The surface this nanobody covers is a patchwork of loops, a short strand and stretches of helix. It belongs to an NAD(P)H-dependent oxidoreductase from Streptomyces.

Target sequence: MVHHIAMVSGSIRHVSLNRKLLSVAESVAENRPNKVRAEFLDIHNLPFYDGDRETENTPAEVLEAKRFVSSCDGLVIATPEYNGAPPGVLQNALDWLSRPWGNSPLTGKPVVTLSASPGPGGARAAQDRLRQILIRCGAQPTGEPFSVPCADWLCNPELTGTGSALAGHLADLLDTLLSARSPAPSGRPVRQWRRPPAPEEALG

Starting nanobody (VHH, 116 residues): QLQLVESGGGLVQAGGSLRLSCTASGSVSAMGWFRQGPGKEREFVAVILSSGGSTYYVDSVKGRFTISRDNAKNTLYLQMNSLKSEDTAVYYCAARGRYDSSQTYWGKGTRVTVSS

Structure prediction before any mutation:
Amino acid sequence: MVHHIAMVSGSIRHVSLNRKLLSVAESVAENRPNKVRAEFLDIHNLPFYDGDRETENTPAEVLEAKRFVSSCDGLVIATPEYNGAPPGVLQNALDWLSRPWGNSPLTGKPVVTLSASPGPGGARAAQDRLRQILIRCGAQPTGEPFSVPCADWLCNPELTGTGSALAGHLADLLDTLLSARSPAPSGRPVRQWRRPPAPEEALG
Amino acid sequence: QLQLVESGGGLVQAGGSLRLSCTASGSVSAMGWFRQGPGKEREFVAVILSSGGSTYYVDSVKGRFTISRDNAKNTLYLQMNSLKSEDTAVYYCAARGRYDSSQTYWGKGTRVTVSS
């Protein structure tokens, strides 16, 4: 089986520590003994979410992003931290990708979350918030949150050994992502993604 | 202004152990070890975070080296076991100040020589 995963950086900056972290994850994924394709989703072209355009006159960029995410077996999202939270551009992408409720590209989607910053926290607060948002969107965060502090140290391609310091952690996290795509409990392979259960808040 | 003083380097035979120490003169938020071997570029060795004590190591030292810190003393340690000749290097302490997270402070280094 060939797995296809989407890589999403929460930063649109020209120089991005989170993009560099995802490049290490991309290399780890593509070097696995199993076949895994990793492909970046660019979120900077998505217009601001507009509920009036959710079912009518949906922007082409949004439709393409939805199709791409729906076709992937999982996501890897890396976020910086602004004001203790994920950036607005990432939250905007999730607003589009979480619709329609219960039958969206994010519904039941396995997701690994990552974060990186130059500071000692590694954007952990933003990652914790991102995981809460993803759960409310119906996605399935897998593995432990992984935050990279001092990312100018740890994700610096000009220093030897930095990629290898991260590679084992990222490999373990990718294993959790790919394991979440186990065959359906019905005992038959399911070729289409399935509607996930409603989020816990909807059940209670 | 933030100063880092390393100690504990020396000559050791392969298979032996050393413990490096690094004391910071002020508040720090993260500390780590880097090394530069003869004729090589400086490389990352290990880092420990102040929050939660999470650690990261370069693959070549995993299972052999242990980083730890005593936050009360602003002191970073590197326990180096099962030393190999390729571990021969000047080991540098690095820190990020608590109130200046954009700047990395470096120690002057301590030399470790592993002989066969």

All the structures and binding effects described here were computed, not measured. Each design was made from the best one so far, called the template, and compared with it. Residues are numbered sequentially along each chain, not by an antibody scheme.

## Design 1: L49→R

L49→R put a charged arginine in the binder's CDR2 loop. The starting nanobody could not be placed reliably on the target, so the leucine had no known partners. With L49→R in place, the binder was predicted to underperform the template. Its placement was uncertain too, leaving the loss unexplained.

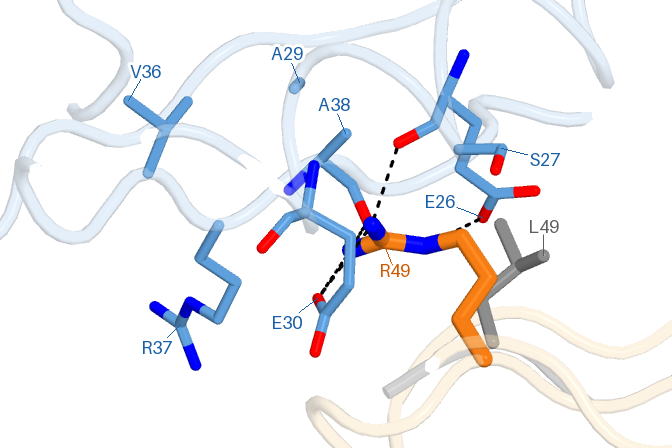
L49→R near target E26, E30 and R37, with the old binder laid onto the new pose, the old side chain gray, the new one orange and target residues blue. Dashes in these pictures mark polar contacts in a single prediction; the text counts only contacts that most of the models share.

## Design 2: T104→Y

In the binder's CDR3, T104→Y exchanged a small threonine, its contacts unknown, for an aromatic ring. There was reason to expect that this made binding weaker. No trustworthy pose emerged to show why, and the threonine stayed.

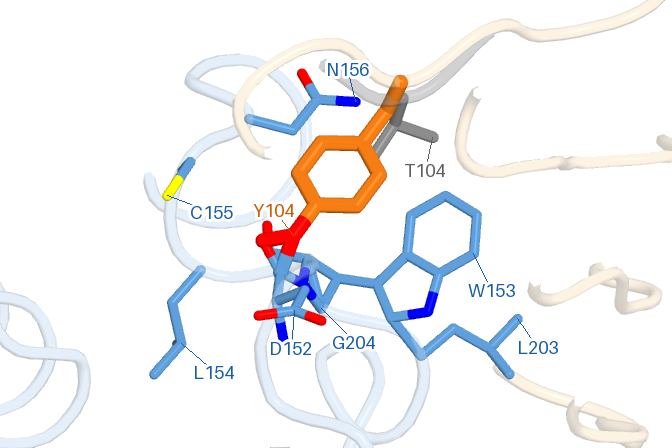
T104→Y near target D152, W153 and L154, with the old binder laid onto the new pose.

## Design 3: S29→I and V47→P

S29→I changed CDR1, while V47→P changed the strand leading into CDR2. Neither old residue had established contacts. If both edits were made, the prediction ran, the binder would bind worse. The pose remained unsettled. Proline can disrupt a strand, but its effect could not be separated from the isoleucine's.

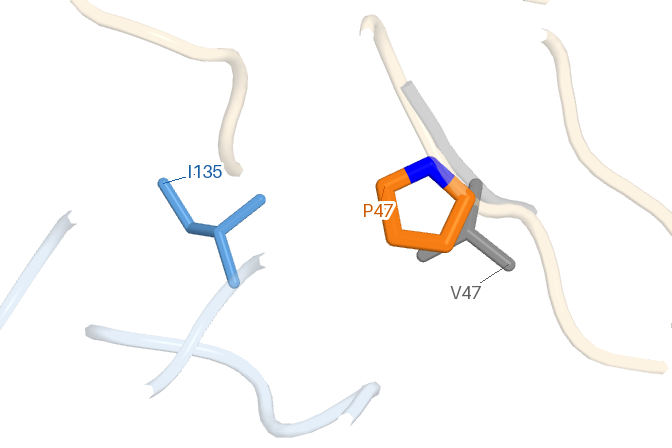
V47→P near target I135, with the old binder laid onto the new pose.

## Design 4: V47→T

V47→T kept the branched shape of that valine, whose partners were still unknown, but traded a methyl for a hydroxyl. The variant was compared with the template, and its predicted binding was judged worse. The position may prefer a nonpolar side chain, though no dependable contacts supported that inference.

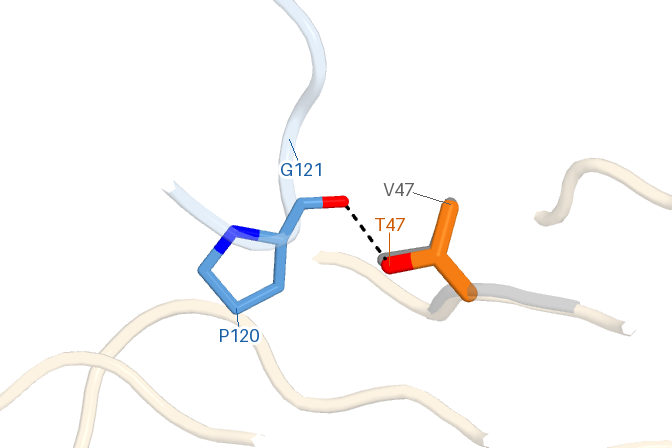
V47→T near target P120 and G121, with the old binder laid onto the new pose.

## Design 5: R96→V

R96→V replaced a long, charged CDR3 residue, with no assignable contacts, by a short hydrophobic one. Against the target, this made for a worse binder in the modelling. Neither version settled into a clear pose, and the starting sequence remained the template.

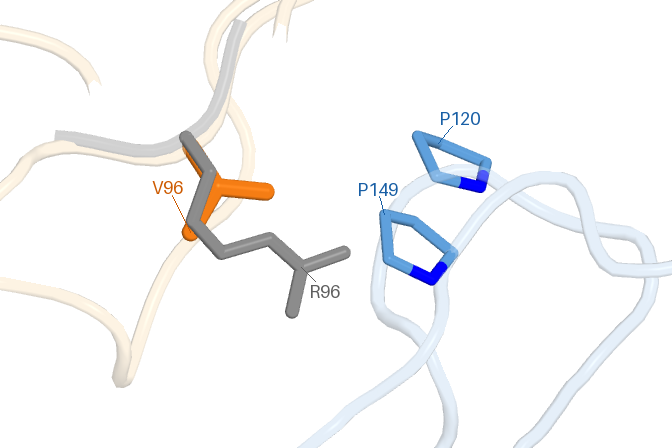
R96→V near target P120 and P149, with the old binder laid onto the new pose.

## Design 6: S101→Y

Further along CDR3, S101→Y enlarged a serine with no known partners. The predicted outcome was a gain of affinity. The binder now took a credible pose, with Y101 lying against target P118, G119 and P120. Proline rings and exposed glycine backbone offer a shallow surface that tyrosine probably covered better than serine could. This design became the template.

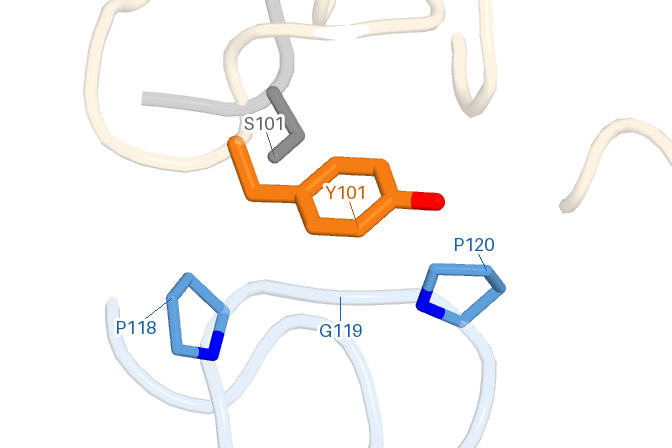
S101→Y beside target P118, G119 and P120, with the old binder laid onto the new pose.

## Design 7: R96→V alongside Y101

R96→V was now applied to the new template. Here the binder's arginine formed a salt bridge with target D152, hydrogen-bonded to the backbone of P118 and leaned on W153. With valine in place, the binder was predicted to fall far short of the template, and it lost its defined pose. Valine has neither the reach nor the charged tip to link those partners, which likely explains the drop.

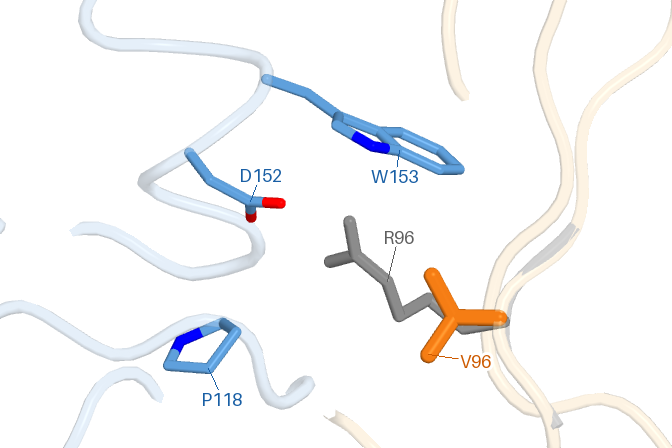
R96→V with target P118, D152 and W153, the variant laid onto the earlier design's pose.

## Design 8: Y56→W

Y56→W widened an aromatic residue just past CDR2 that rested on target P149 and L154. There was reason to expect stronger binding from this edit. The tryptophan kept those partners and also reached target F146 and L166, suggesting that its larger ring filled the hydrophobic patch more fully. Elsewhere, binder F44 gained a backbone-to-backbone hydrogen bond with target L159. W56 joined Y101 in the template.

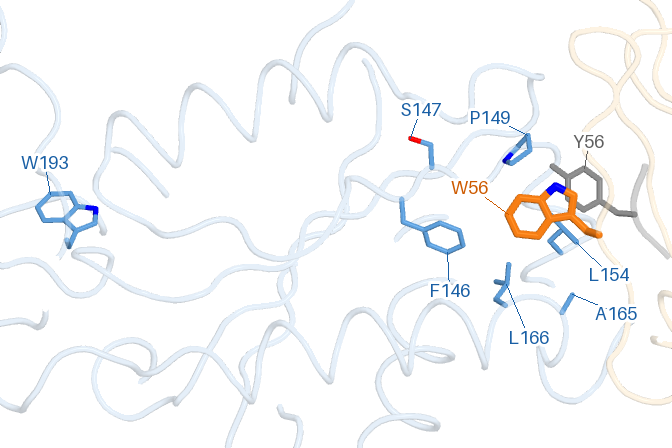
Y56→W among target F146, P149, L154 and L166.

## Design 9: Y101→S

Y101→S restored the original serine, removing the ring that covered target P118, G119 and P120. If this edit was made, the binder was expected to bind far worse. Serine only grazed P118, apparently too short to engage the loop. Even with W56 present, this contact seemed to matter, and the tyrosine stayed.

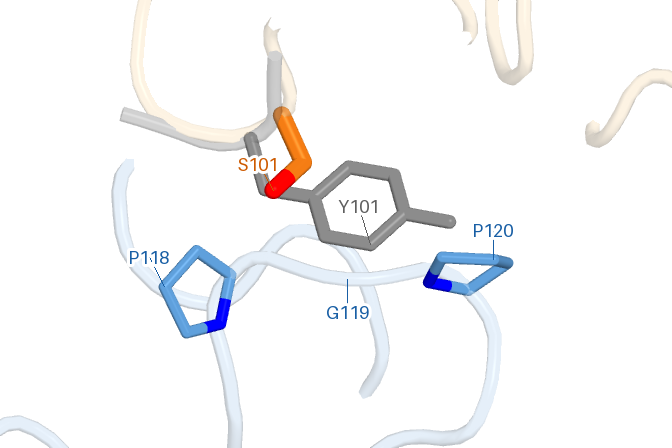
Y101→S beside target P118, G119 and P120.

## Design 10: V47→Y

V47→Y put a large ring where the binder's valine nestled against target W153 and L154. Set against the template, the variant's computed binding was judged far worse. It had no reliable placement, plausibly because tyrosine overfilled a snug space. Together with the earlier threonine result, this suggested a need for something both compact and nonpolar.

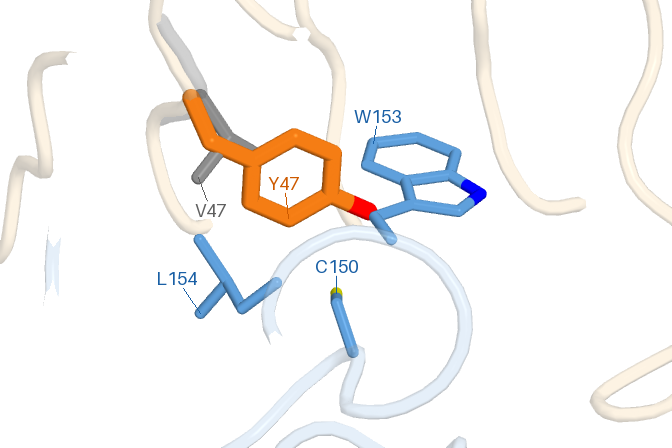
V47→Y with target C150, W153 and L154, the variant laid onto the earlier design's pose.

## Design 11: A95→F

At the base of CDR3, A95→F enlarged an alanine that only brushed target W153. This made for a much worse predicted binder, with no well-defined pose. A light contact does not guarantee spare room: the phenylalanine may have crowded W153 or displaced the binder's neighbouring R96.

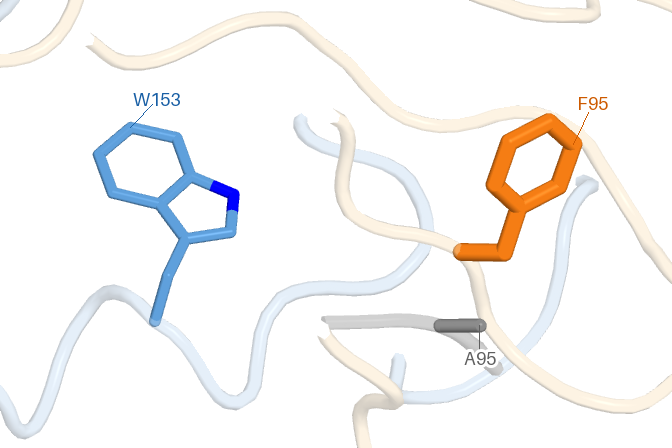
A95→F next to target W153.

## Design 12: G32→S and V47→Y

G32→S added a side chain where the binder just skimmed target W153, and V47→Y again replaced the valine lying against W153 and L154. The predicted outcome was a large loss of affinity. No new contacts could be assigned. V47→Y had caused a large loss alone, so the pair said little about serine at position 32.

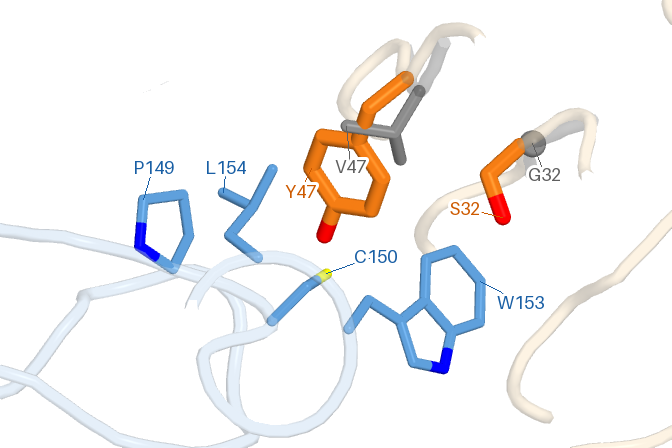
V47→Y and G32→S with target P149, C150, W153 and L154, the variant laid onto the earlier design's pose.

## Design 13: R96→G and Y101→I

R96→G removed the side chain linking target P118, D152 and W153, while Y101→I replaced the ring on the target's P118–P120 loop. With both in place, the modelled binder appeared to trail the template by a wide margin. Its pose became uncertain. Losing the arginine could have been enough, though glycine's flexibility or the isoleucine may have contributed.

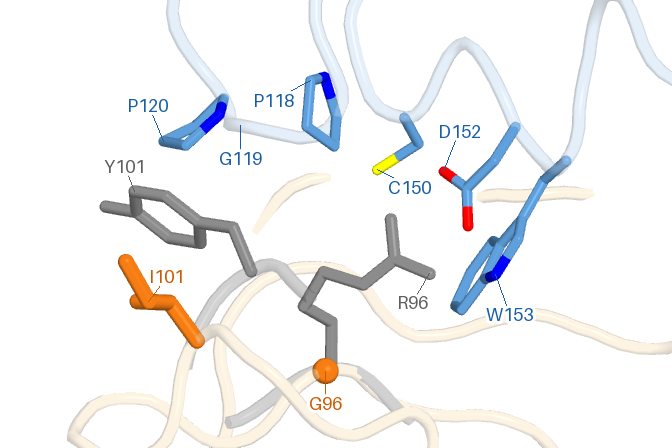
Y101→I and R96→G with target P118, P120, D152 and W153, the variant laid onto the earlier design's pose.

## Design 14: W56→Y and R96→L

W56→Y shrank the ring touching target F146, P149, L154 and L166, and R96→L took away the arginine that engaged P118, D152 and W153. There was reason to expect far weaker binding. No convincing pose remained, and both edits were suspect: tyrosine had already ranked below tryptophan here, and leucine cannot form a salt bridge.

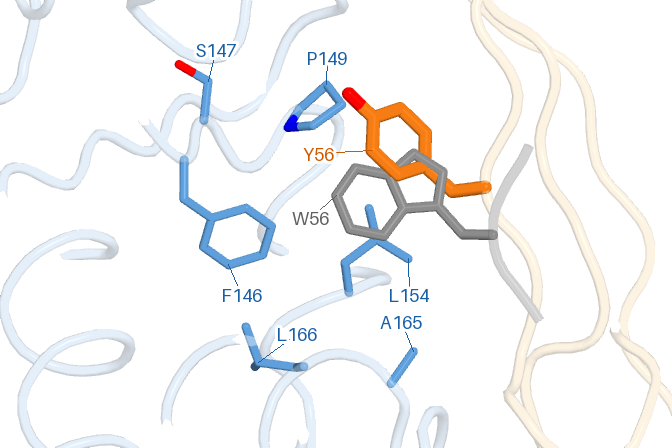
W56→Y among target F146, P149, L154 and L166.

## Design 15: R96→S and Y101→R

R96→S withdrew the arginine from target P118, D152 and W153, while Y101→R put one in place of the ring on the P118–P120 loop. If both edits were made, the binder was predicted to bind much worse. It could no longer be placed with confidence. Net charge was unchanged, which suggested that the arginine's location mattered, although neither edit was isolated.

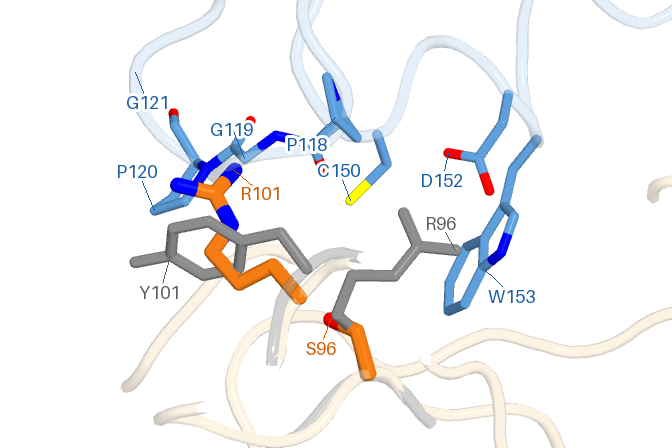
Y101→R and R96→S with target P118, P120, D152 and W153, the variant laid onto the earlier design's pose.

## Design 16: S50→W and Y101→E

S50→W enlarged a CDR2 serine that had no lasting contact with the target, and Y101→E swapped the ring on target P118, G119 and P120 for an acidic chain. Compared with the template, the variant's predicted binding was judged better, and both edits were kept.

W50 made no consistent target contact either, and E101 rested against G119 alone. Farther away, binder R42 now touched target L159 and formed a backbone-to-backbone hydrogen bond with T160, while binder F44 moved its backbone bond from L159 to T160. The contacts at the edited sites did not explain the gain. A small shift in the binder's seating may have helped, but neither edit could be credited alone.

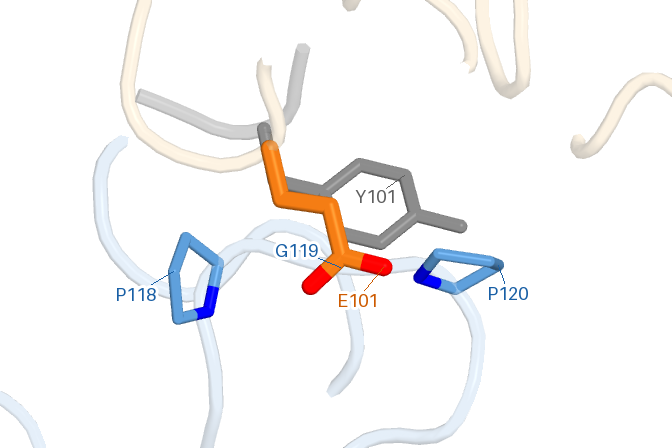
Y101→E beside target P118, G119 and P120.

## What this target wants

The best design overall was design 16, carrying S50→W, Y56→W and S101→E relative to the start. Its predicted binding was far better than the starting nanobody's, and its interface was modelled with moderate confidence.

Final sequence: QLQLVESGGGLVQAGGSLRLSCTASGSVSAMGWFRQGPGKEREFVAVILWSGGSTWYVDSVKGRFTISRDNAKNTLYLQMNSLKSEDTAVYYCAARGRYDESQTYWGKGTRVTVSS

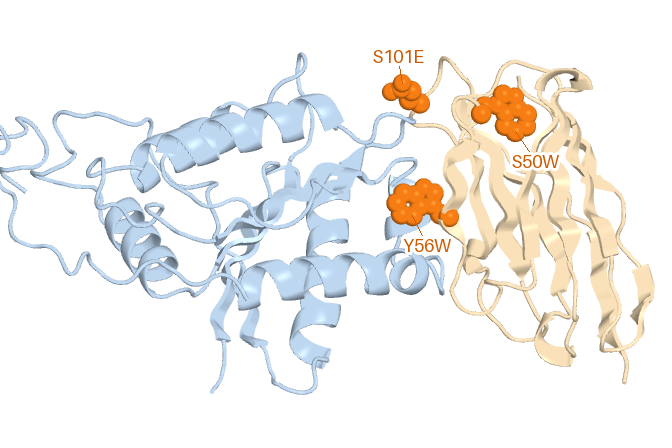
The whole final complex, with the target pale blue, the binder pale orange and the side chains that differ from the start shown as orange spheres.

The predictions favored a binder that fitted closely around target W153. Binder F34, V47, A94, R96 and T104 all met that residue, with T104 also hydrogen-bonding to it. Position 47 did best as a compact, nonpolar valine. Position 96 called for arginine, which could reach both target D152 and the backbone of P118; every design that replaced it ranked lower.

Nearby, the target's hydrophobic patch of F146, P149, L154 and L166 favored a broad tryptophan over tyrosine at binder position 56. The target's P118–P120 loop was met by binder S29, L49 and position 101, where tyrosine beat serine and glutamate served in the company of W50. The nanobody's framework took part as well, with R42 and F44 pairing their backbones with target T160.

The predictions argued against bulky rings at binder positions 47 and 95, a return to serine at 101, and above all the loss of R96. Arginine at 49, threonine at 47 and tyrosine at 104 also fared worse, though only the poorly placed starting design was used to test them. The favored approach was to keep the snug fit around target W153 and the salt bridge to D152, and to add aromatic surface where the neighbouring hydrophobic patch had room for it.